# A helical minibinder against bacterial S-adenosylmethionine decarboxylase

The target was a bacterial S-adenosylmethionine decarboxylase, an enzyme of polyamine synthesis.

Target sequence: MARRWRHDSAGPMTFGMELILDLGGCAPEGISDAEVIRGYARELVKLIEMKPFGEPIIEHFGHDDPVTSGYTLVQLIETSSIVGHFSEKLGRAYLNIFSCRRFDSELALRFSADWFGSDEIRQTLIIR

Starting binder, 90 residues: NIQKEYDKLEKRYKKLIKRIKKLKKEAGNDDEELDELLEQAEKGLKELKKAKKKGDDDKDAAKVIKKLAKAANKARMLYAVYYIYLYKNR

Predicted structure:
């Protein structure tokens, strides 16, 4: 018989989950604005019910290559992280949402796509 | 091409309005914050259509498009937050 894994706080043997998102067709006004990205991190941390550790790191890179030009987001959360890379030229967001606790991955995906205005989504969910 | 930019932004506003209307219906059509958000989005679409019809030169049209694109972006982000709030309170 196949063993069923539990994804709630009553299952301490599971470590957590990671949602990996590749968002295309993002609104340029969103992915090119540090304050929009900062707001995303703040609201996502609330959504996944984690505690942020410090302020998010948000830096703009890639000035010599238009394809890679864009922001990088790192938000530490207690025992975990939210990482994002944004390509202004491609209109894409590449997100890693890792939590040591279970979270509603469908809601997190929908929120992320709606926040950045994405209409093209690829996802991978990894249970740890 | 300015005409393409008007059309793209119009599609963004229409998509957003449709989503807000659906969320209002799911919330029972009595949510004042969603009513205000819908009104905001519909006002933006009206202004966009008026600007498209007026046919200003490319420089003035680009300014209007930039302004209304920022407004659409702001309204969509508010929609995203309201969606979470309503979803979790179901």

The site was mostly helical. Target residues Val36, Leu47, Leu107, Phe111 and Trp115 formed a hydrophobic surface, bordered by the acidic Glu29, Glu49 and Asp114. The binder laid its third helix along this surface, while Arg12 and Arg19 reached in from its first helix. All structures and effects on binding were computed with a model, not measured.

## Along the target's Leu107 to Trp115 helix

Round 1 made the substitution Y83F, and predicted binding was on par with that of the starting design. Binder Tyr83 had packed against target Leu107 and Arg110 and hydrogen-bonded to the arginine. Phenylalanine kept the packing without that bond, suggesting that the hydroxyl contributed little. Tyr83 stayed.

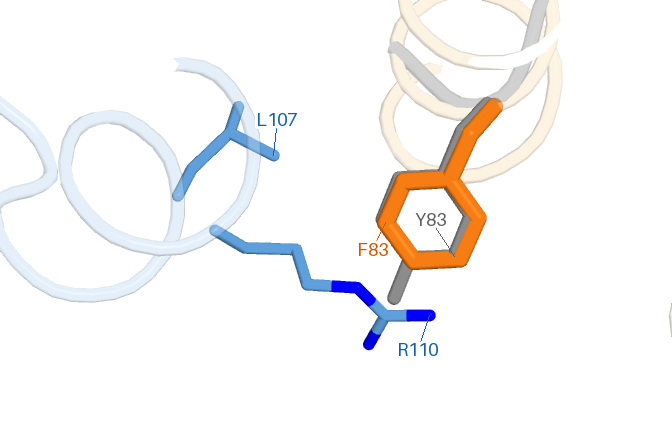
Y83F beside target Leu107 and Arg110, with the old side chain in gray, the new one in orange and target residues in blue. Throughout, dashed lines are the polar contacts of just the one model drawn; the text counts only contacts that most of the models share.

Carrying R12N and Y79H in round 2, the binder was predicted to be severely impaired. Its Arg12 had formed a salt bridge with target Glu29, and its Tyr79 had rested on Asp114. The variant could not be placed reliably on the target, so its contacts were unknown. Both replacements were smaller, but the damage could not be assigned to either, and neither was kept.

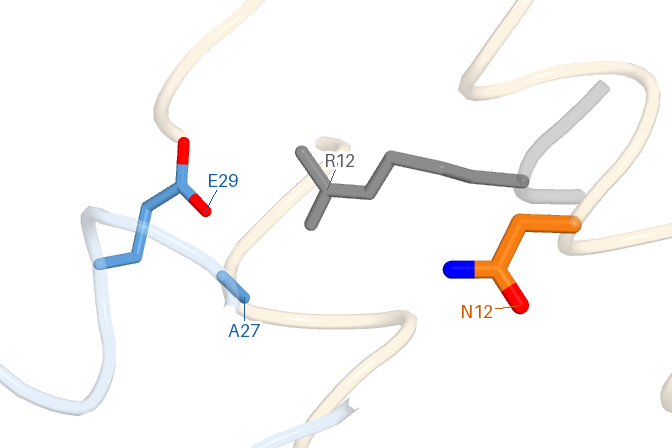
R12N near target Ala27 and Glu29, with the variant laid onto the earlier design's pose.

In round 3, swapping in I84G gave a stronger predicted binder. Isoleucine had packed against target Leu47, Leu107 and Phe111, whereas glycine only grazed the two leucines. Binder Tyr87 gained contact with Glu106 and Lys88 packed against Glu49, while Tyr83 left Leu107.

Removing a hydrophobic contact usually costs binding, and glycine tends to destabilize helices. One possible reading was that the branched isoleucine had crowded this spot and its removal let the neighbors settle. The Gly84 variant became the working design.

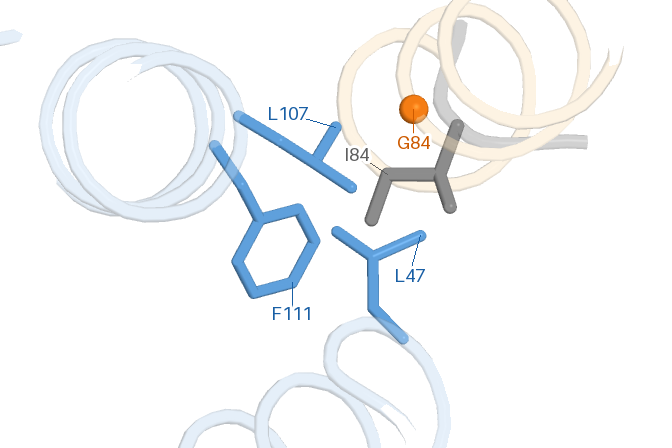
I84G facing target Leu47, Leu107 and Phe111.

## The Glu29 and Val36 side and the third helix

Round 4 combined R12K and M77I, which came out level with the working design in the prediction. Binder Lys12 merely brushed target Pro28 and Glu29, giving up the salt bridge, while Ile77 covered Val36 and Trp115 as methionine had. Binder Val81 lost contact with Glu43, and Tyr87 with Glu106. The salt bridge thus appeared dispensable, and another aliphatic residue seemed acceptable at 77. Neither substitution was carried forward.

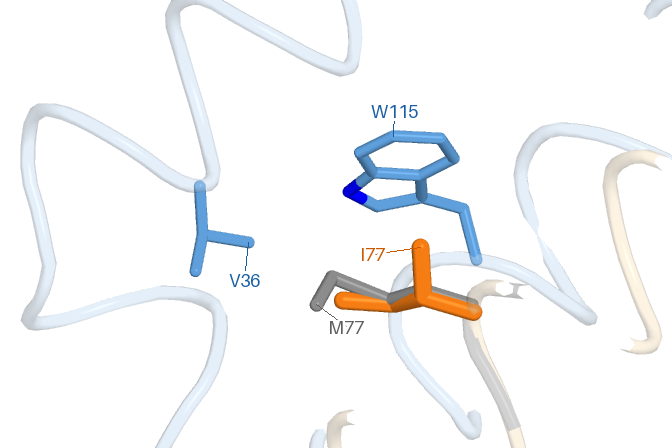
M77I against target Val36 and Trp115.

Modelled binding after V64S, in round 5, was about equal to that of the working design. Neither valine nor serine at this position of the binder's third helix made lasting contact with the target, which probably explained the indifference. Val64 was retained.

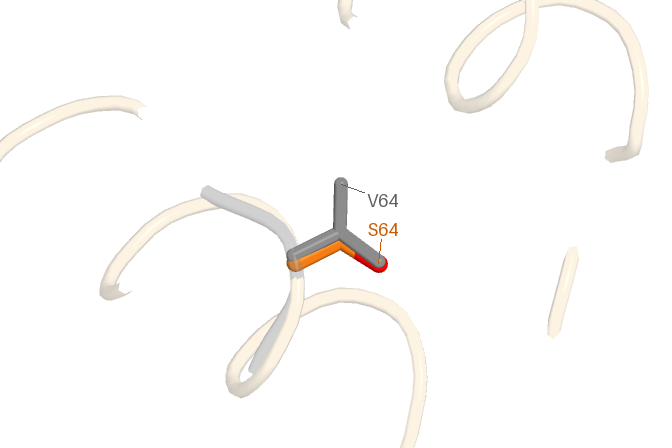
V64S, with no target residue close enough to be drawn.

## Around Asp114 and across to Glu49

With R19Q and R76H in round 6, the binder was impaired in predicted binding. Its Arg19 had formed a salt bridge with target Asp114, which the neutral glutamine hardly reached. Arg76 had hydrogen-bonded to the backbone of Asp114 and Trp115 and packed against Asp114 and Gly117; histidine kept only the Gly117 contact.

Farther along, binder Tyr87 and Lys88 slipped off Leu107, although Tyr83 regained it and Lys88 bonded to the Lys46 backbone. Removing positive charge beside an aspartate was a plausible cause, but the two substitutions could not be separated. Both were dropped.

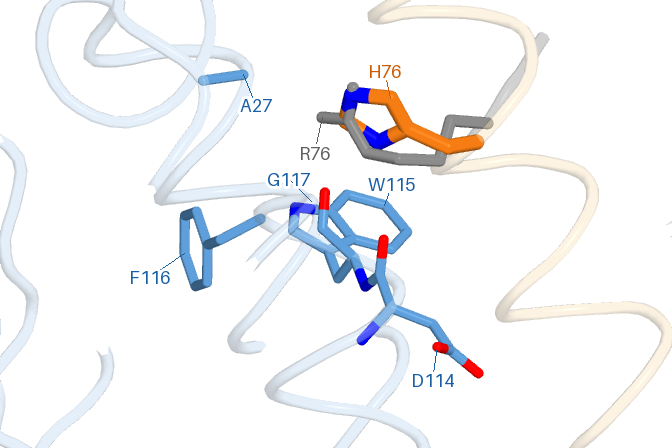
R76H near target Ala27, Asp114, Trp115, Phe116 and Gly117.

Round 7 swapped in R76W and Y87Q, leaving a much weaker predicted binder. Tryptophan touched only target Asp114, without arginine's backbone bonds, and Gln87 kept Leu107 but lost Glu106. The whole binder shifted, separating its Arg12 from Glu29 and its Lys88 from Leu107. A rigid indole at 76 may have fitted poorly, or the loss of the ring at 87 may have loosened that end. The working design was unchanged.

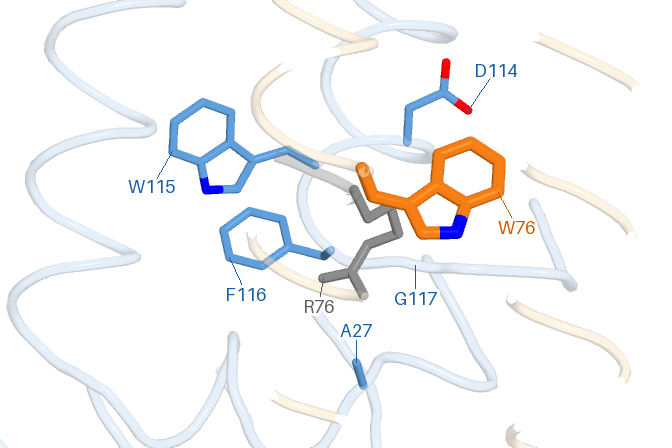
R76W near target Ala27, Asp114, Trp115, Phe116 and Gly117.

The pair A80G and K88S, in round 8, was predicted to fall far behind the working design. Binder Ala80 had nestled against target Phe111, Asp114 and Trp115. Lys88 had lain along Leu47, Glu49 and Leu107, forming a salt bridge with the glutamate. No dependable bound arrangement emerged for the variant. Losing the central methyl group, losing the charge or adding another glycine to the helix could each have contributed, and the pair was set aside.

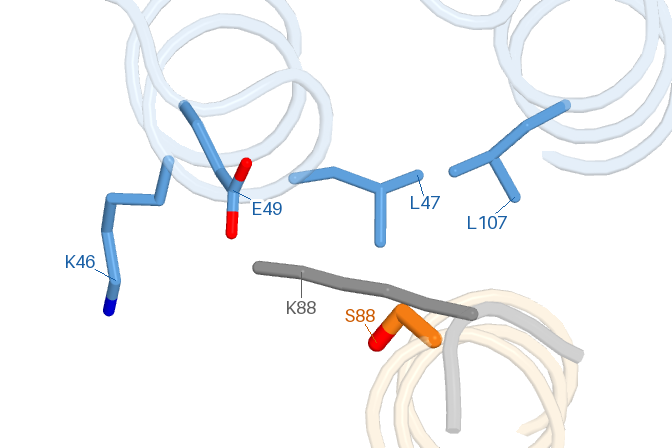
K88S near target Lys46, Leu47, Glu49 and Leu107, with the variant laid onto the earlier design's pose.

In round 9, computed binding after R19K matched that of the working design. Lysine preserved the salt bridge to target Asp114, and binder Lys15 gained one with Asp119, to no clear benefit. Either positive side chain seemed to serve at 19, and arginine remained.

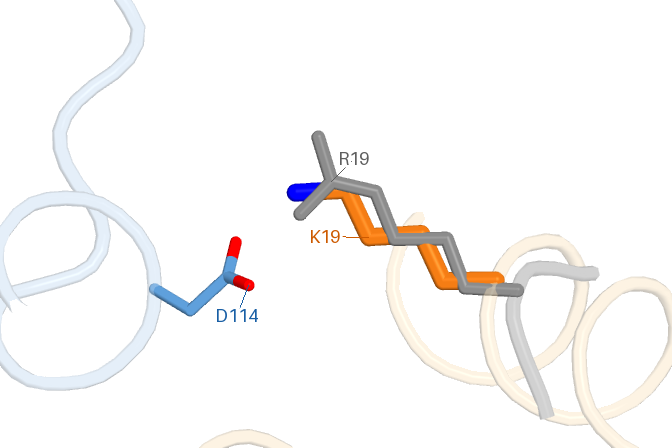
R19K beside target Asp114.

## Facing Glu29 and Trp115

Carrying N73H and M77Y in round 10, the binder was greatly impaired in the prediction. Its Asn73 had rested on target Glu29, and its Met77 on Val36 and Trp115. The model gave no trustworthy placement for the variant. Two rings a helical turn apart may have been too bulky for this surface, though no contacts were available to confirm it. Neither was adopted.

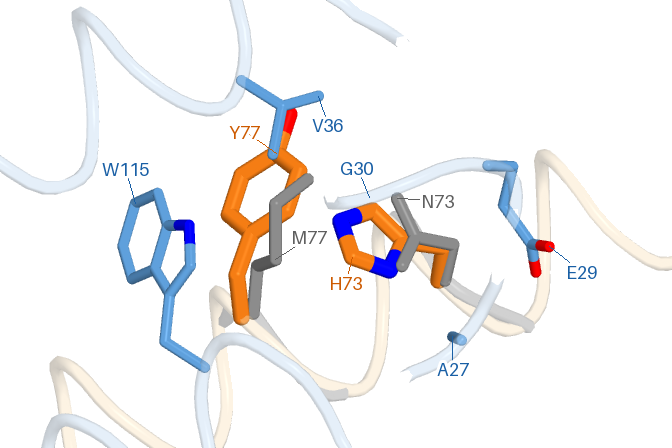
N73H and M77Y near target Ala27, Glu29, Gly30, Val36 and Trp115.

Swapping in A69H for round 11 left a weaker predicted binder. Histidine lay against target Glu29 as alanine had, but binder Arg76 lost its bond to the Asp114 backbone and its contact with Gly117, and Tyr87 left Glu106. A salt bridge from Lys15 to Asp119 and a bond from Lys88 to the Leu47 backbone did not compensate. The larger side chain may have nudged the helix out of position, and Ala69 was kept.

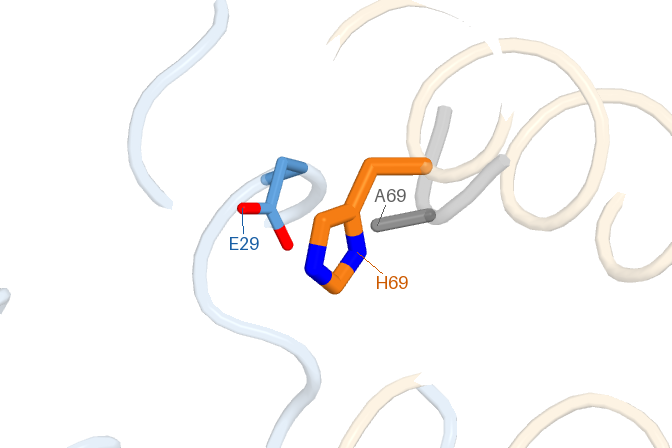
A69H beside target Glu29.

Round 12 paired A69N with N73L, and they came out behind the working design in modelled binding. Binder Asn69 scarcely met target Glu29, while Leu73 extended its position's contacts from Glu29 to Gly30 and Val36. The wider coverage did not explain the decline. Leucine may have covered polar backbone groups without bonding to them, or asparagine may have suited the helix poorly. Both were discarded.

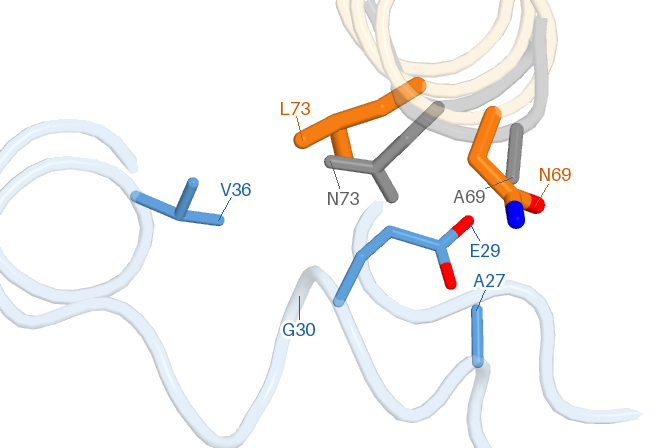
N73L and A69N near target Ala27, Glu29, Gly30 and Val36.

## The Glu49 edge

Predicted binding after K88D, in round 13, was far worse than that of the working design. The binder lost lysine's salt bridge to target Glu49 and its packing along Leu47 and Leu107, and instead held a negative charge near the glutamate. Its Tyr87 also left Glu106. This single substitution pointed to a need for a long, positive side chain at 88, consistent with the serine variant of round 8. Lys88 stayed.

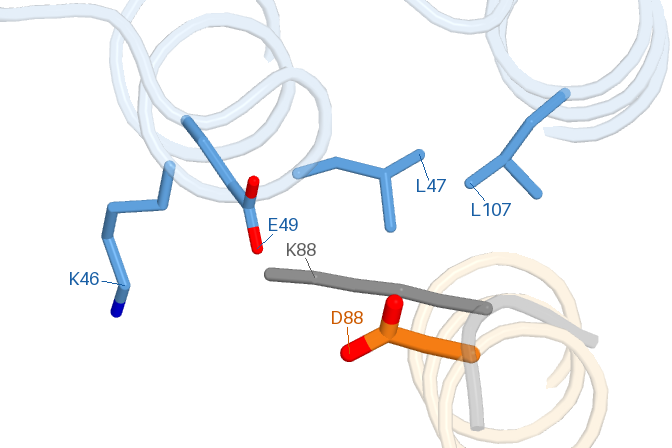
K88D near target Lys46, Leu47, Glu49 and Leu107.

## Between Gly30, Trp115 and Asp114

With N73Y and M77A in round 14, the binder was predicted to be heavily impaired. Tyr73 spread across target Ala27, Glu29, Gly30, Val36 and Trp115, hydrogen-bonding to both the backbone and side chain of the tryptophan. Ala77 kept Trp115 but lost Val36. Binder Arg76 gave up its bond to the Trp115 backbone, and Tyr87 left Glu106. Tyrosine's new contacts may have come with strain, or failed to make up for the missing methionine. The pair was not kept.

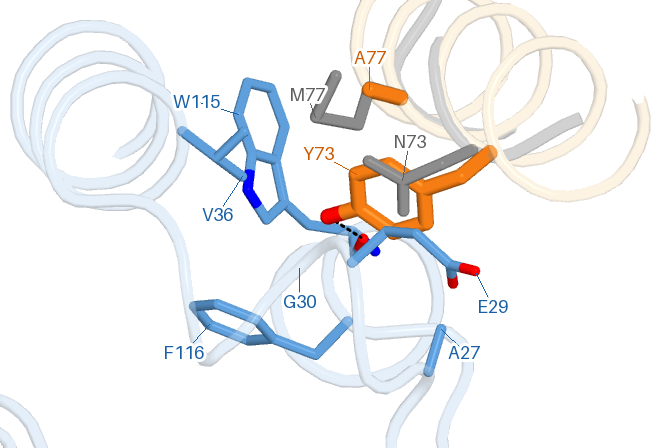
N73Y and M77A near target Ala27, Glu29, Gly30, Val36, Trp115 and Phe116.

Round 15 swapped in R19K and A69V, giving an about equally good predicted binder. Lys19 again paired with target Asp114, and Val69 rested on Glu29. Binder Lys88 gained a bond to the Lys46 backbone but left Leu107, and Tyr87 left Glu106. Since R19K alone had been neutral, valine seemed tolerable at 69 where histidine had not been. The working design stood.

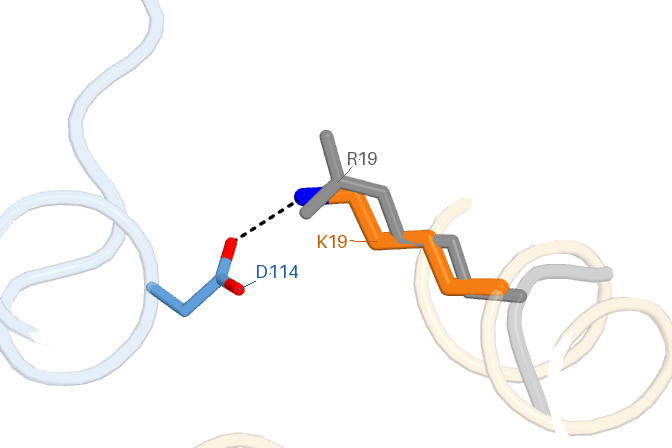
R19K next to target Asp114.

In round 16, A69G and N73Q were predicted to come out ahead of the working design. Gly69 made only glancing contact with target Glu29. Gln73 packed against Glu29, Gly30 and Val36, as leucine had, but also hydrogen-bonded to the backbone of Gly30 and Trp115. Binder Arg12 traded its Glu29 salt bridge for bonds to the Gly25 and Cys26 backbone and contact with Ala27, while Arg76 lost its backbone bonds.

Glutamine's extra reach and flexible amide plausibly suited this partly polar spot, and glycine may have made room, but neither was tested alone. Both were carried forward.

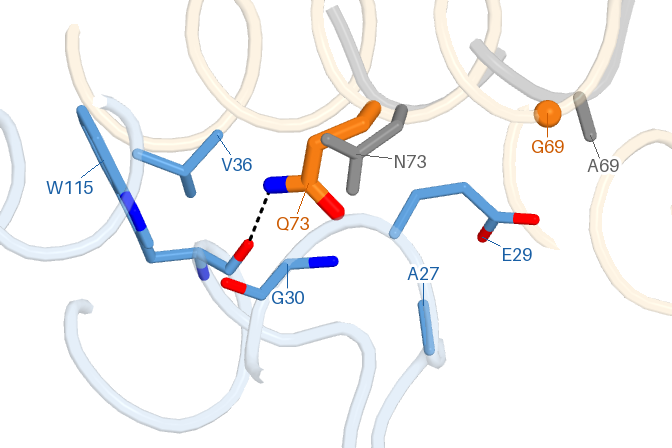
N73Q and A69G near target Ala27, Glu29, Gly30, Val36 and Trp115.

## What the target wanted from a binder

The best design carried A69G, N73Q and I84G. It had a confidently modelled interface and was predicted to bind better than the starting design.

Final sequence: NIQKEYDKLEKRYKKLIKRIKKLKKEAGNDDEELDELLEQAEKGLKELKKAKKKGDDDKDAAKVIKKLGKAAQKARMLYAVYYGYLYKNR

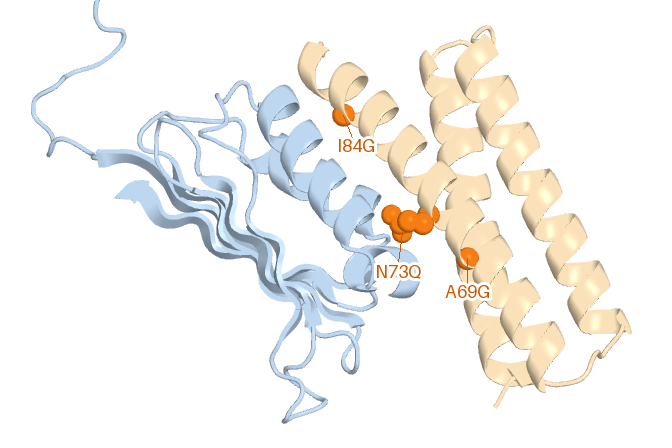
The final complex, with the target in pale blue, the binder in pale orange and the side chains that differ from the start as orange spheres.

The predictions favored a helix with compact or aliphatic residues over the target's hydrophobic center: binder Ala80 against Phe111 and Trp115, methionine or isoleucine at 77 against Val36 and Trp115, and glycine over isoleucine at 84. Aromatic residues at 79, 83 and 87 lay alongside, and the hydroxyl at 83 was optional. Near Glu29, they favored a small residue at 69 together with glutamine at 73, bonding to the target's backbone.

Around the acidic rim they favored long, positive side chains, most clearly binder Lys88 opposite target Glu49, with arginine or lysine at 19 opposite Asp114. Arg76 stayed against Asp114 and Trp115, Arg12 ended up bonded to the backbone of the target's loops, and Arg90 paired with Asp104.

The predictions argued against a negative charge at binder position 88 and against histidine at 69. Rings at 73, 76 or 77 also fared badly, though always alongside a second substitution, and a wider spread of contacts did not by itself mean better predicted binding.